# Nanobody design against a Geobacillus Mrr domain protein

The target is a type IV restriction endonuclease Mrr domain-containing protein from Geobacillus.

Target sequence: MEFEQLVYLYLKSTGWQPIKTPEAKDGGVDIVVTNKADGLKIAVQVKHYYRSKSQVTVKDIRELDSAKKNHGCIGTWFITSGTFTNAALVEADMRKMRTSDITYVETKILPWREHQARKHQKSHS

Starting nanobody, numbered sequentially like the target: QVQLVESGGGSVQAGGSLRLSCVASGDISKFKTMGWFRQAPGKEREGVAALNRRTGYTYYADSVKGRFTVSLDNAKNTVYLQMNSLKPEDTALYYCAAGADSVSYFGTADDWDYWGQGTQVTVSA

All structures and effects on binding described here come from computation, not from experiment.

## Asp101 to Glu, Tyr105 to Lys

Mutating Asp101 to Glu and Tyr105 to Lys in CDR3 gives a nanobody predicted to bind more weakly. Originally, its Asp101 forms a salt bridge with target Arg98 and a hydrogen bond with Ser100, while its Tyr105 rests against target Ile42 and Arg98. The mutant cannot be placed reliably, so the starting sequence remains the working design.

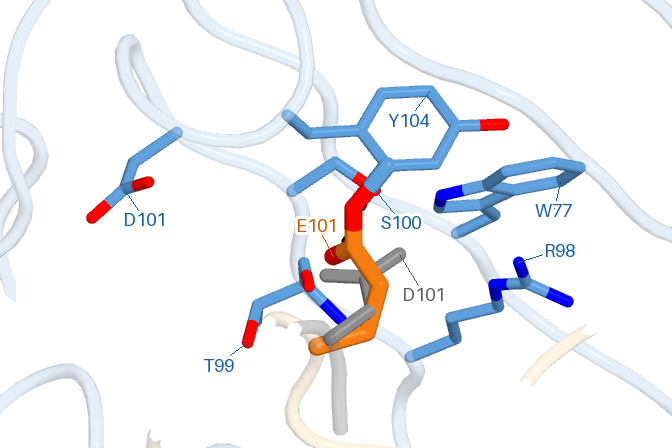
Asp101 to Glu near target Arg98, Ser100 and Tyr104, with the old side chain gray, the new one orange and target residues blue. Dashes in these pictures mark polar contacts in a single prediction; the discussion ignores those that don't recur across predictions.

## Ala100 to Val, Thr108 to Arg

With Ala100 to Val and Thr108 to Arg in CDR3, the nanobody is expected to be a stronger binder. Alanine only grazes target Thr103, whereas the bulkier valine packs against Tyr104 and Thr107 on that helix. Arginine trades threonine's contact with target Lys36 for packing on Trp16 and Asn35 and a hydrogen bond to the Thr14 backbone. Either could help, and both are kept.

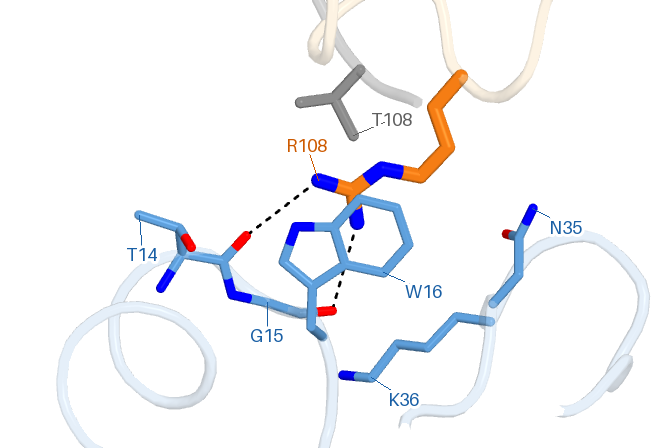
Thr108 to Arg beside target Thr14, Trp16, Asn35 and Lys36.

## Ser104 to Asp, Tyr105 to Phe

Changing Ser104 to Asp and Tyr105 to Phe in CDR3 makes binding far less likely, by the model. Both original residues sit loosely near target Lys96. Aspartate gains no salt bridge there, and phenylalanine has no lasting contact. These small shifts do not explain the drop, and the pair is discarded.

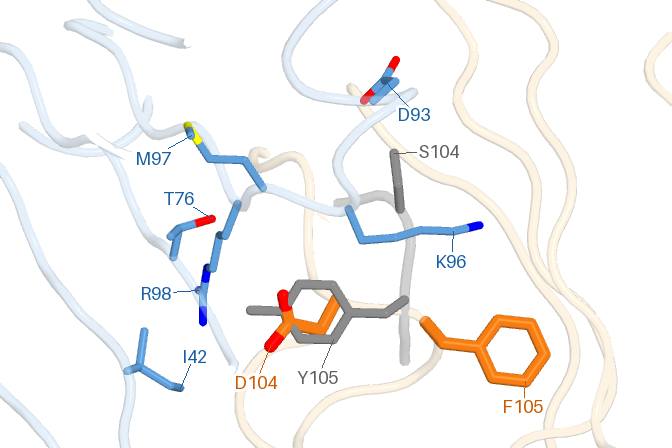
Ser104 to Asp and Tyr105 to Phe near target Asp93, Lys96 and Arg98.

## Tyr105 to Phe

Alone, Tyr105 to Phe leaves predicted binding about the same and is not adopted. The ring now packs on target Lys96, which tyrosine only brushed. The hydroxyl seems dispensable, implicating Asp104, alone or in combination, in the previous step's loss.

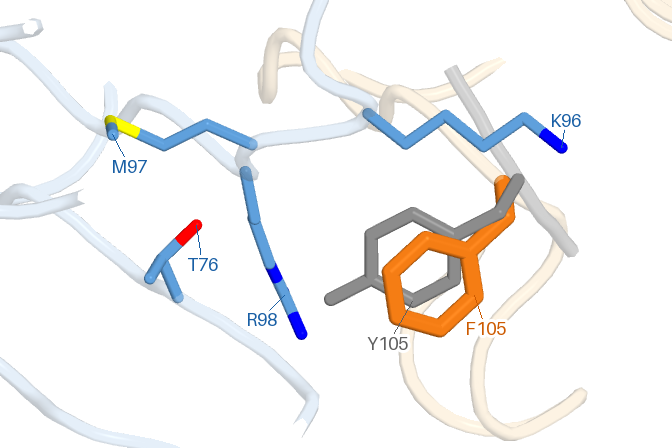
Tyr105 to Phe near target Lys96 and Arg98.

## Asp111 to Leu

Replacing CDR3 Asp111 with Leu yields a design predicted to bind more tightly. A salt bridge to target Arg98 gives way to packing against Arg98 and Trp16. Arginine has a long hydrocarbon stem, so this spot may reward a nonpolar partner more than a charged one. Nanobody Lys32, Tyr57 and Tyr59 also gain contacts, and Leu111 joins the working design.

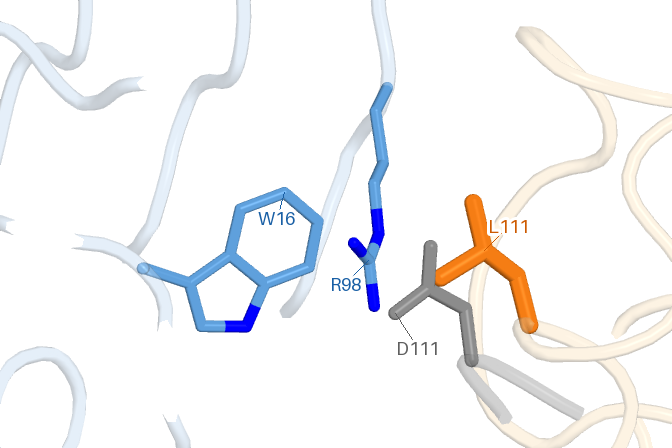
Asp111 to Leu beside target Trp16 and Arg98.

## Thr55 to Gln, Ser104 to Gly

Thr55 to Gln in CDR2, together with Ser104 to Gly in CDR3, is expected to make a much weaker binder. Threonine packs on target Leu89 and Val90 and hydrogen-bonds to Asp93; the longer glutamine retains only Val90. Glycine gives up serine's packing along target Lys96 to Arg98 and its hydrogen bond to the Arg98 backbone. Neither is carried forward from this step.

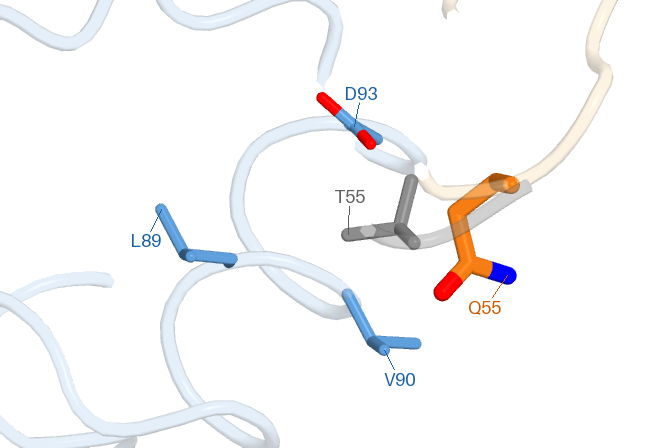
Thr55 to Gln against target Leu89, Val90 and Asp93.

## Ser102 to Asn, Tyr105 to Asp

After mutating Ser102 to Asn and Tyr105 to Asp in CDR3, the nanobody is predicted to bind more weakly. Asparagine preserves most of serine's hold on target Thr99 but loses one hydrogen bond to its backbone. Aspartate abandons the contacts that tyrosine makes here with target Ile42, Thr76 and Arg98. Either loss could matter, and the working design stands.

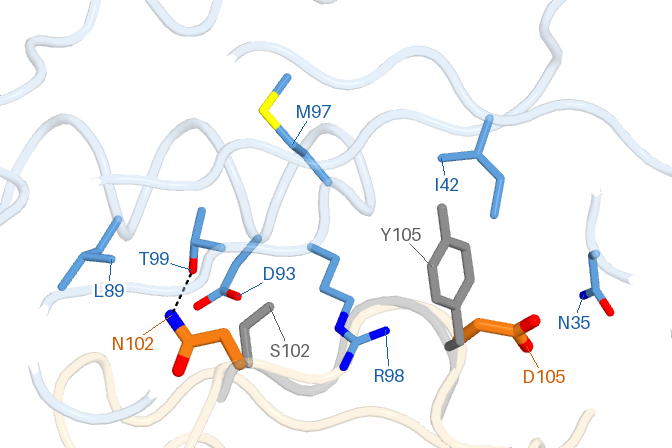
Ser102 to Asn and Tyr105 to Asp near target Asn35, Ile42, Arg98 and Thr99.

## Thr55 to Ile, Arg108 to Tyr

Combining Thr55 to Ile in CDR2 with Arg108 to Tyr in CDR3 makes binding less likely, by the model. Isoleucine still packs on the target helix but has no hydroxyl for Asp93, and nanobody Asn52 loses its hydrogen bond there too. Tyrosine lies against target Ile42 and Arg98, replacing arginine's now faint contacts with Trp16 and Asn35. The new packing may not repay the lost hydrogen bonds, and both mutations are dropped.

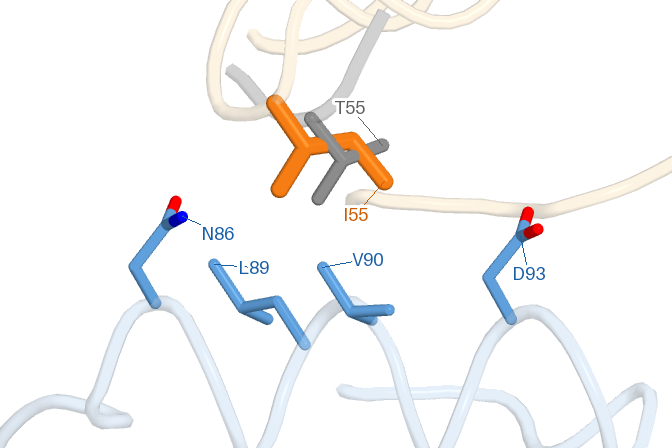
Thr55 to Ile against target Leu89, Val90 and Asp93.

## Ser102 to Pro, Ser104 to Arg

A CDR3 carrying Ser102 to Pro and Ser104 to Arg is predicted to bind far more weakly. The serines hydrogen-bond to target Thr99 and Arg98, while the mutant has no dependable binding pose. Proline lacks both a hydroxyl and a backbone NH, and arginine brings positive charge near target Lys96 and Arg98. Either might disrupt the fit, and neither is kept.

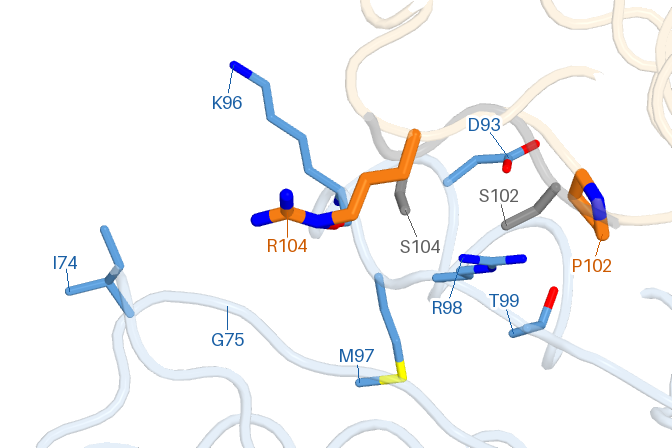
Ser102 to Pro and Ser104 to Arg near target Lys96, Arg98 and Thr99.

## Lys32 to Arg, Ser104 to Gly

Pairing Lys32 to Arg in CDR1 with Ser104 to Gly in CDR3 gives what is expected to be a stronger binder. Arginine retains lysine's salt bridge to target Asp101 and, with more hydrogen-bond donors, adds a bond to Thr103. Nanobody Arg54 also reaches that aspartate, while glycine again sheds most of serine's contacts. Both mutations enter the working design. Since glycine is tolerated here, Gln55 may explain the earlier loss, although Arg32 could be masking a cost.

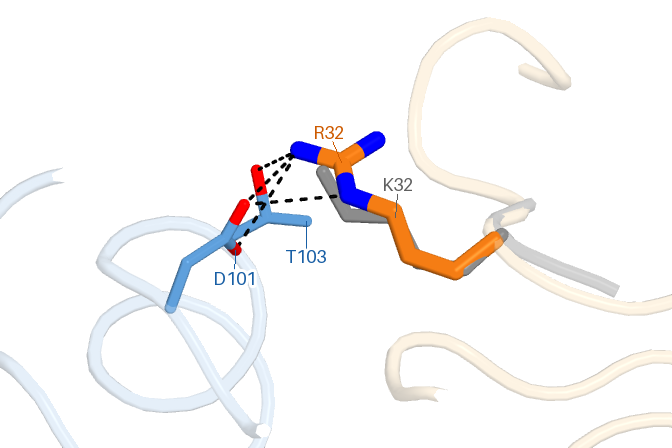
Lys32 to Arg beside target Asp101 and Thr103.

## Arg54 to Leu, Leu111 to Tyr

With Arg54 to Leu in CDR2 and Leu111 to Tyr in CDR3, the nanobody is about as likely to bind, by the model. Leu54 keeps the packing on target Leu89 but forfeits the salt bridge to target Asp101, which therefore seems optional. Tyrosine covers target Trp16 and Arg98 as leucine does. The working design is unchanged.

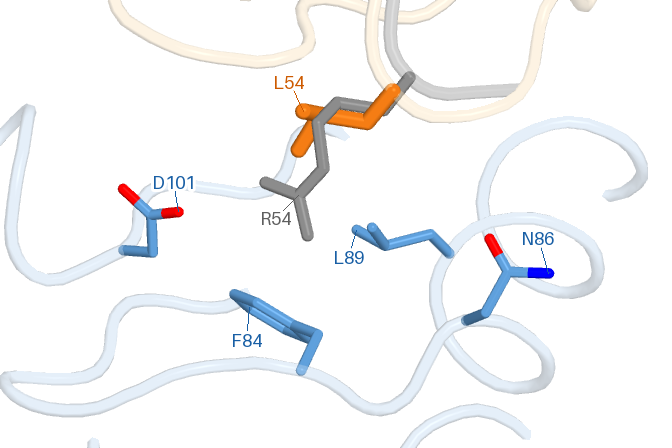
Arg54 to Leu near target Leu89 and Asp101.

## Asp101 to Tyr, Ser102 to Arg

Mutating Asp101 to Tyr and Ser102 to Arg in CDR3 is expected to produce a much weaker binder. The two small polar residues grip the target strand from Arg98 to Ser100; with large replacements, no trustworthy pose emerges. Lost polar bonds and crowding are both plausible causes, and the pair is rejected.

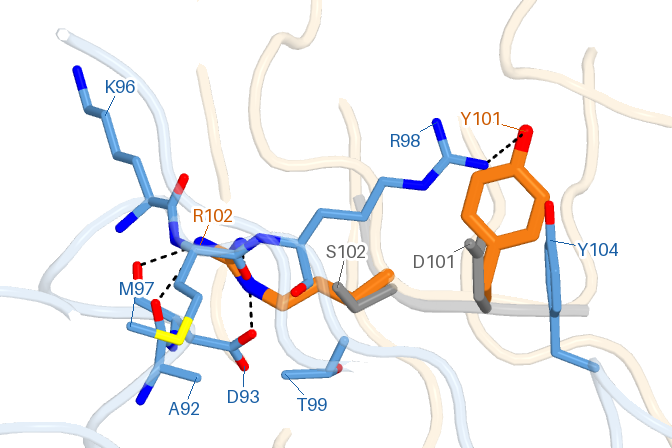
Asp101 to Tyr and Ser102 to Arg near target Arg98, Thr99 and Tyr104.

## Trp112 to Tyr

Swapping CDR3 Trp112 for Tyr has no clear effect on predicted binding. Neither ring makes sustained contact with the target, which probably explains the indifference. Tryptophan stays.

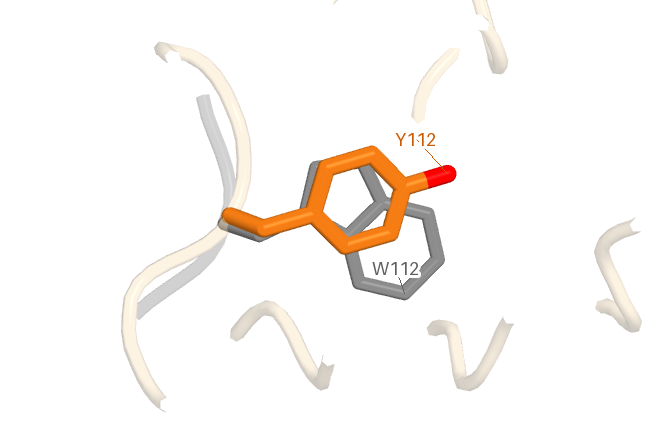
Trp112 to Tyr, with no target residue close enough to draw.

## Arg54 to Tyr, Leu111 to Trp

The variant with Arg54 to Tyr in CDR2 and Leu111 to Trp in CDR3 is predicted to bind more weakly. Tyr54 keeps target Leu89 but loses the salt bridge, and tryptophan adds target Ile42 to leucine's contacts. Meanwhile, nanobody Arg32 shifts from target Thr103 to Thr99. The larger rings may unsettle the fit, and neither is retained.

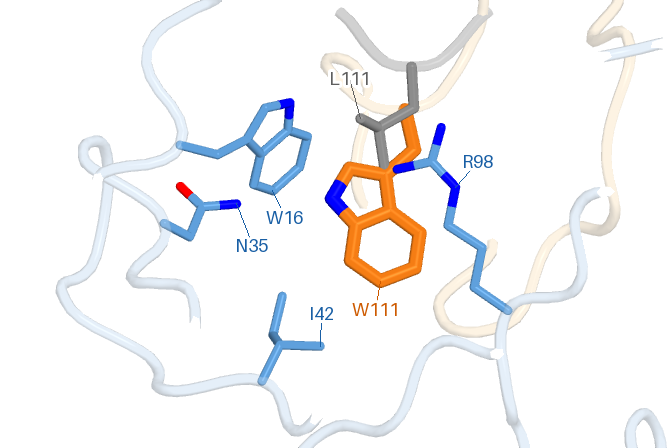
Leu111 to Trp among target Trp16, Ile42 and Arg98.

## Leu111 to Pro

Leu111 to Pro alone makes the nanobody far less likely to bind, by the model. Proline touches target Arg98 but not Trp16. Farther away, nanobody Arg32 leaves target Thr103 and Val100 leaves Thr107, suggesting that proline's constrained backbone reshapes CDR3. Leucine remains.

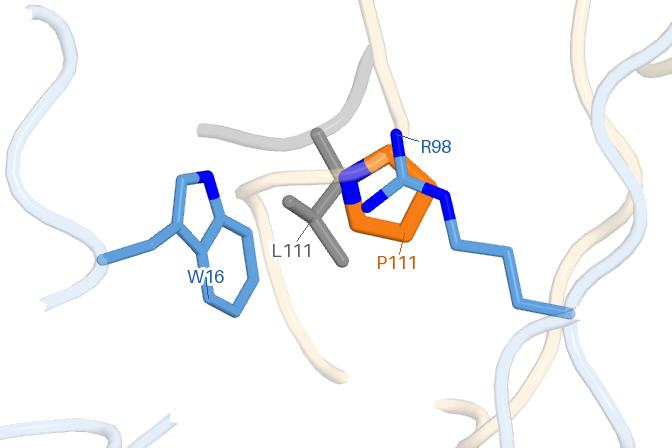
Leu111 to Pro beside target Trp16 and Arg98.

## Lys30 to Gln, Tyr59 to Ala

Lys30 to Gln in CDR1 plus Tyr59 to Ala in CDR2 is expected to give a weaker binder. Either residue at position 30 only skims target Thr103 and Thr107, whereas alanine removes tyrosine's hydrogen bond to target Asp93. That loss is the likelier cause, though it is not tested alone. The pair is set aside.

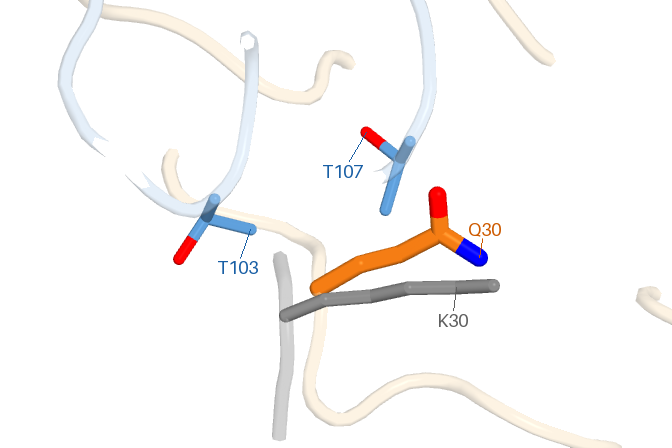
Lys30 to Gln near target Thr103 and Thr107.

## Leu111 to Met

With Leu111 to Met, the nanobody is predicted to bind about as tightly, and leucine is kept. Methionine packs on target Arg98 but misses Trp16. Losing that contact is therefore unlikely, by itself, to explain the proline result.

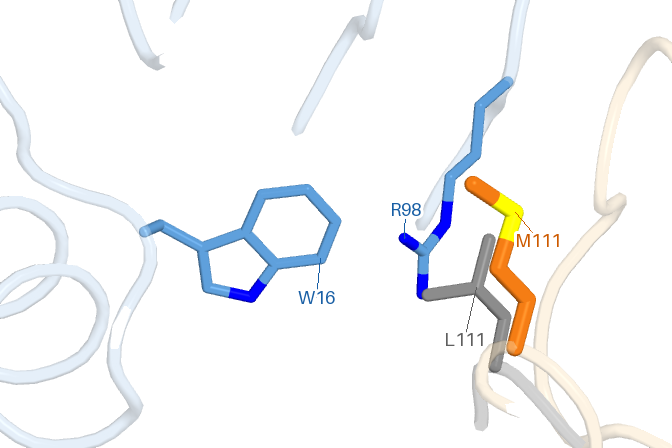
Leu111 to Met beside target Trp16 and Arg98.

## The resulting design

The best design carries Lys32 to Arg, Ala100 to Val, Ser104 to Gly, Thr108 to Arg and Asp111 to Leu. It is predicted to bind far more tightly than the starting nanobody, with a confidently modelled interface.

Final sequence: QVQLVESGGGSVQAGGSLRLSCVASGDISKFRTMGWFRQAPGKEREGVAALNRRTGYTYYADSVKGRFTVSLDNAKNTVYLQMNSLKPEDTALYYCAAGVDSVGYFGRADLWDYWGQGTQVTVSA

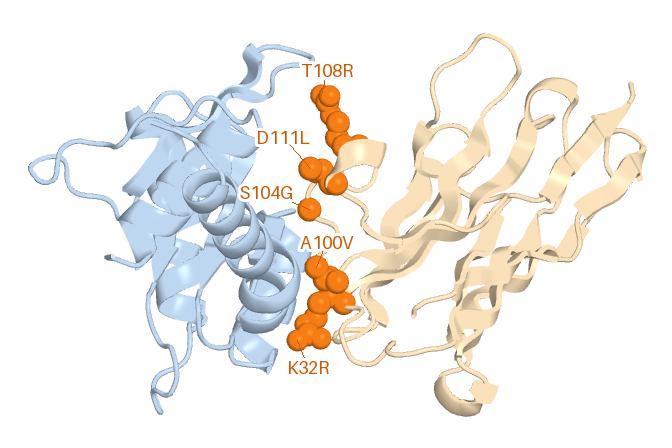
The whole final complex, with the target pale blue, the nanobody pale orange and side chains that differ from the start as orange spheres.

## What the target wants from a binder

The predictions favor small polar residues against the target strand from Arg98 to Ser100, supplied by nanobody Asp101 and Ser102. They also favor hydrogen bonds to target Asp93 from nanobody Asn52, Thr55 and Tyr59, with Arg54 and Tyr57 packing along the same helix. This evidence comes from paired mutations, so individual contributions are uncertain.

Nonpolar side chains suit two flanking sites: nanobody Val100 against target Tyr104 and Thr107, and leucine or methionine at 111 against target Arg98. Leu111 is the only gain shown in isolation. Around the edge, nanobody Arg32 meets target Asp101 and Thr103, Arg108 hydrogen-bonds to target Asn35, and Asp113 pairs with target Lys108.

The predictions argue against proline at nanobody position 111 and, less directly, against charge at 104, losing the aromatic ring at 105 or replacing the polar anchors at 55, 59, 101 and 102.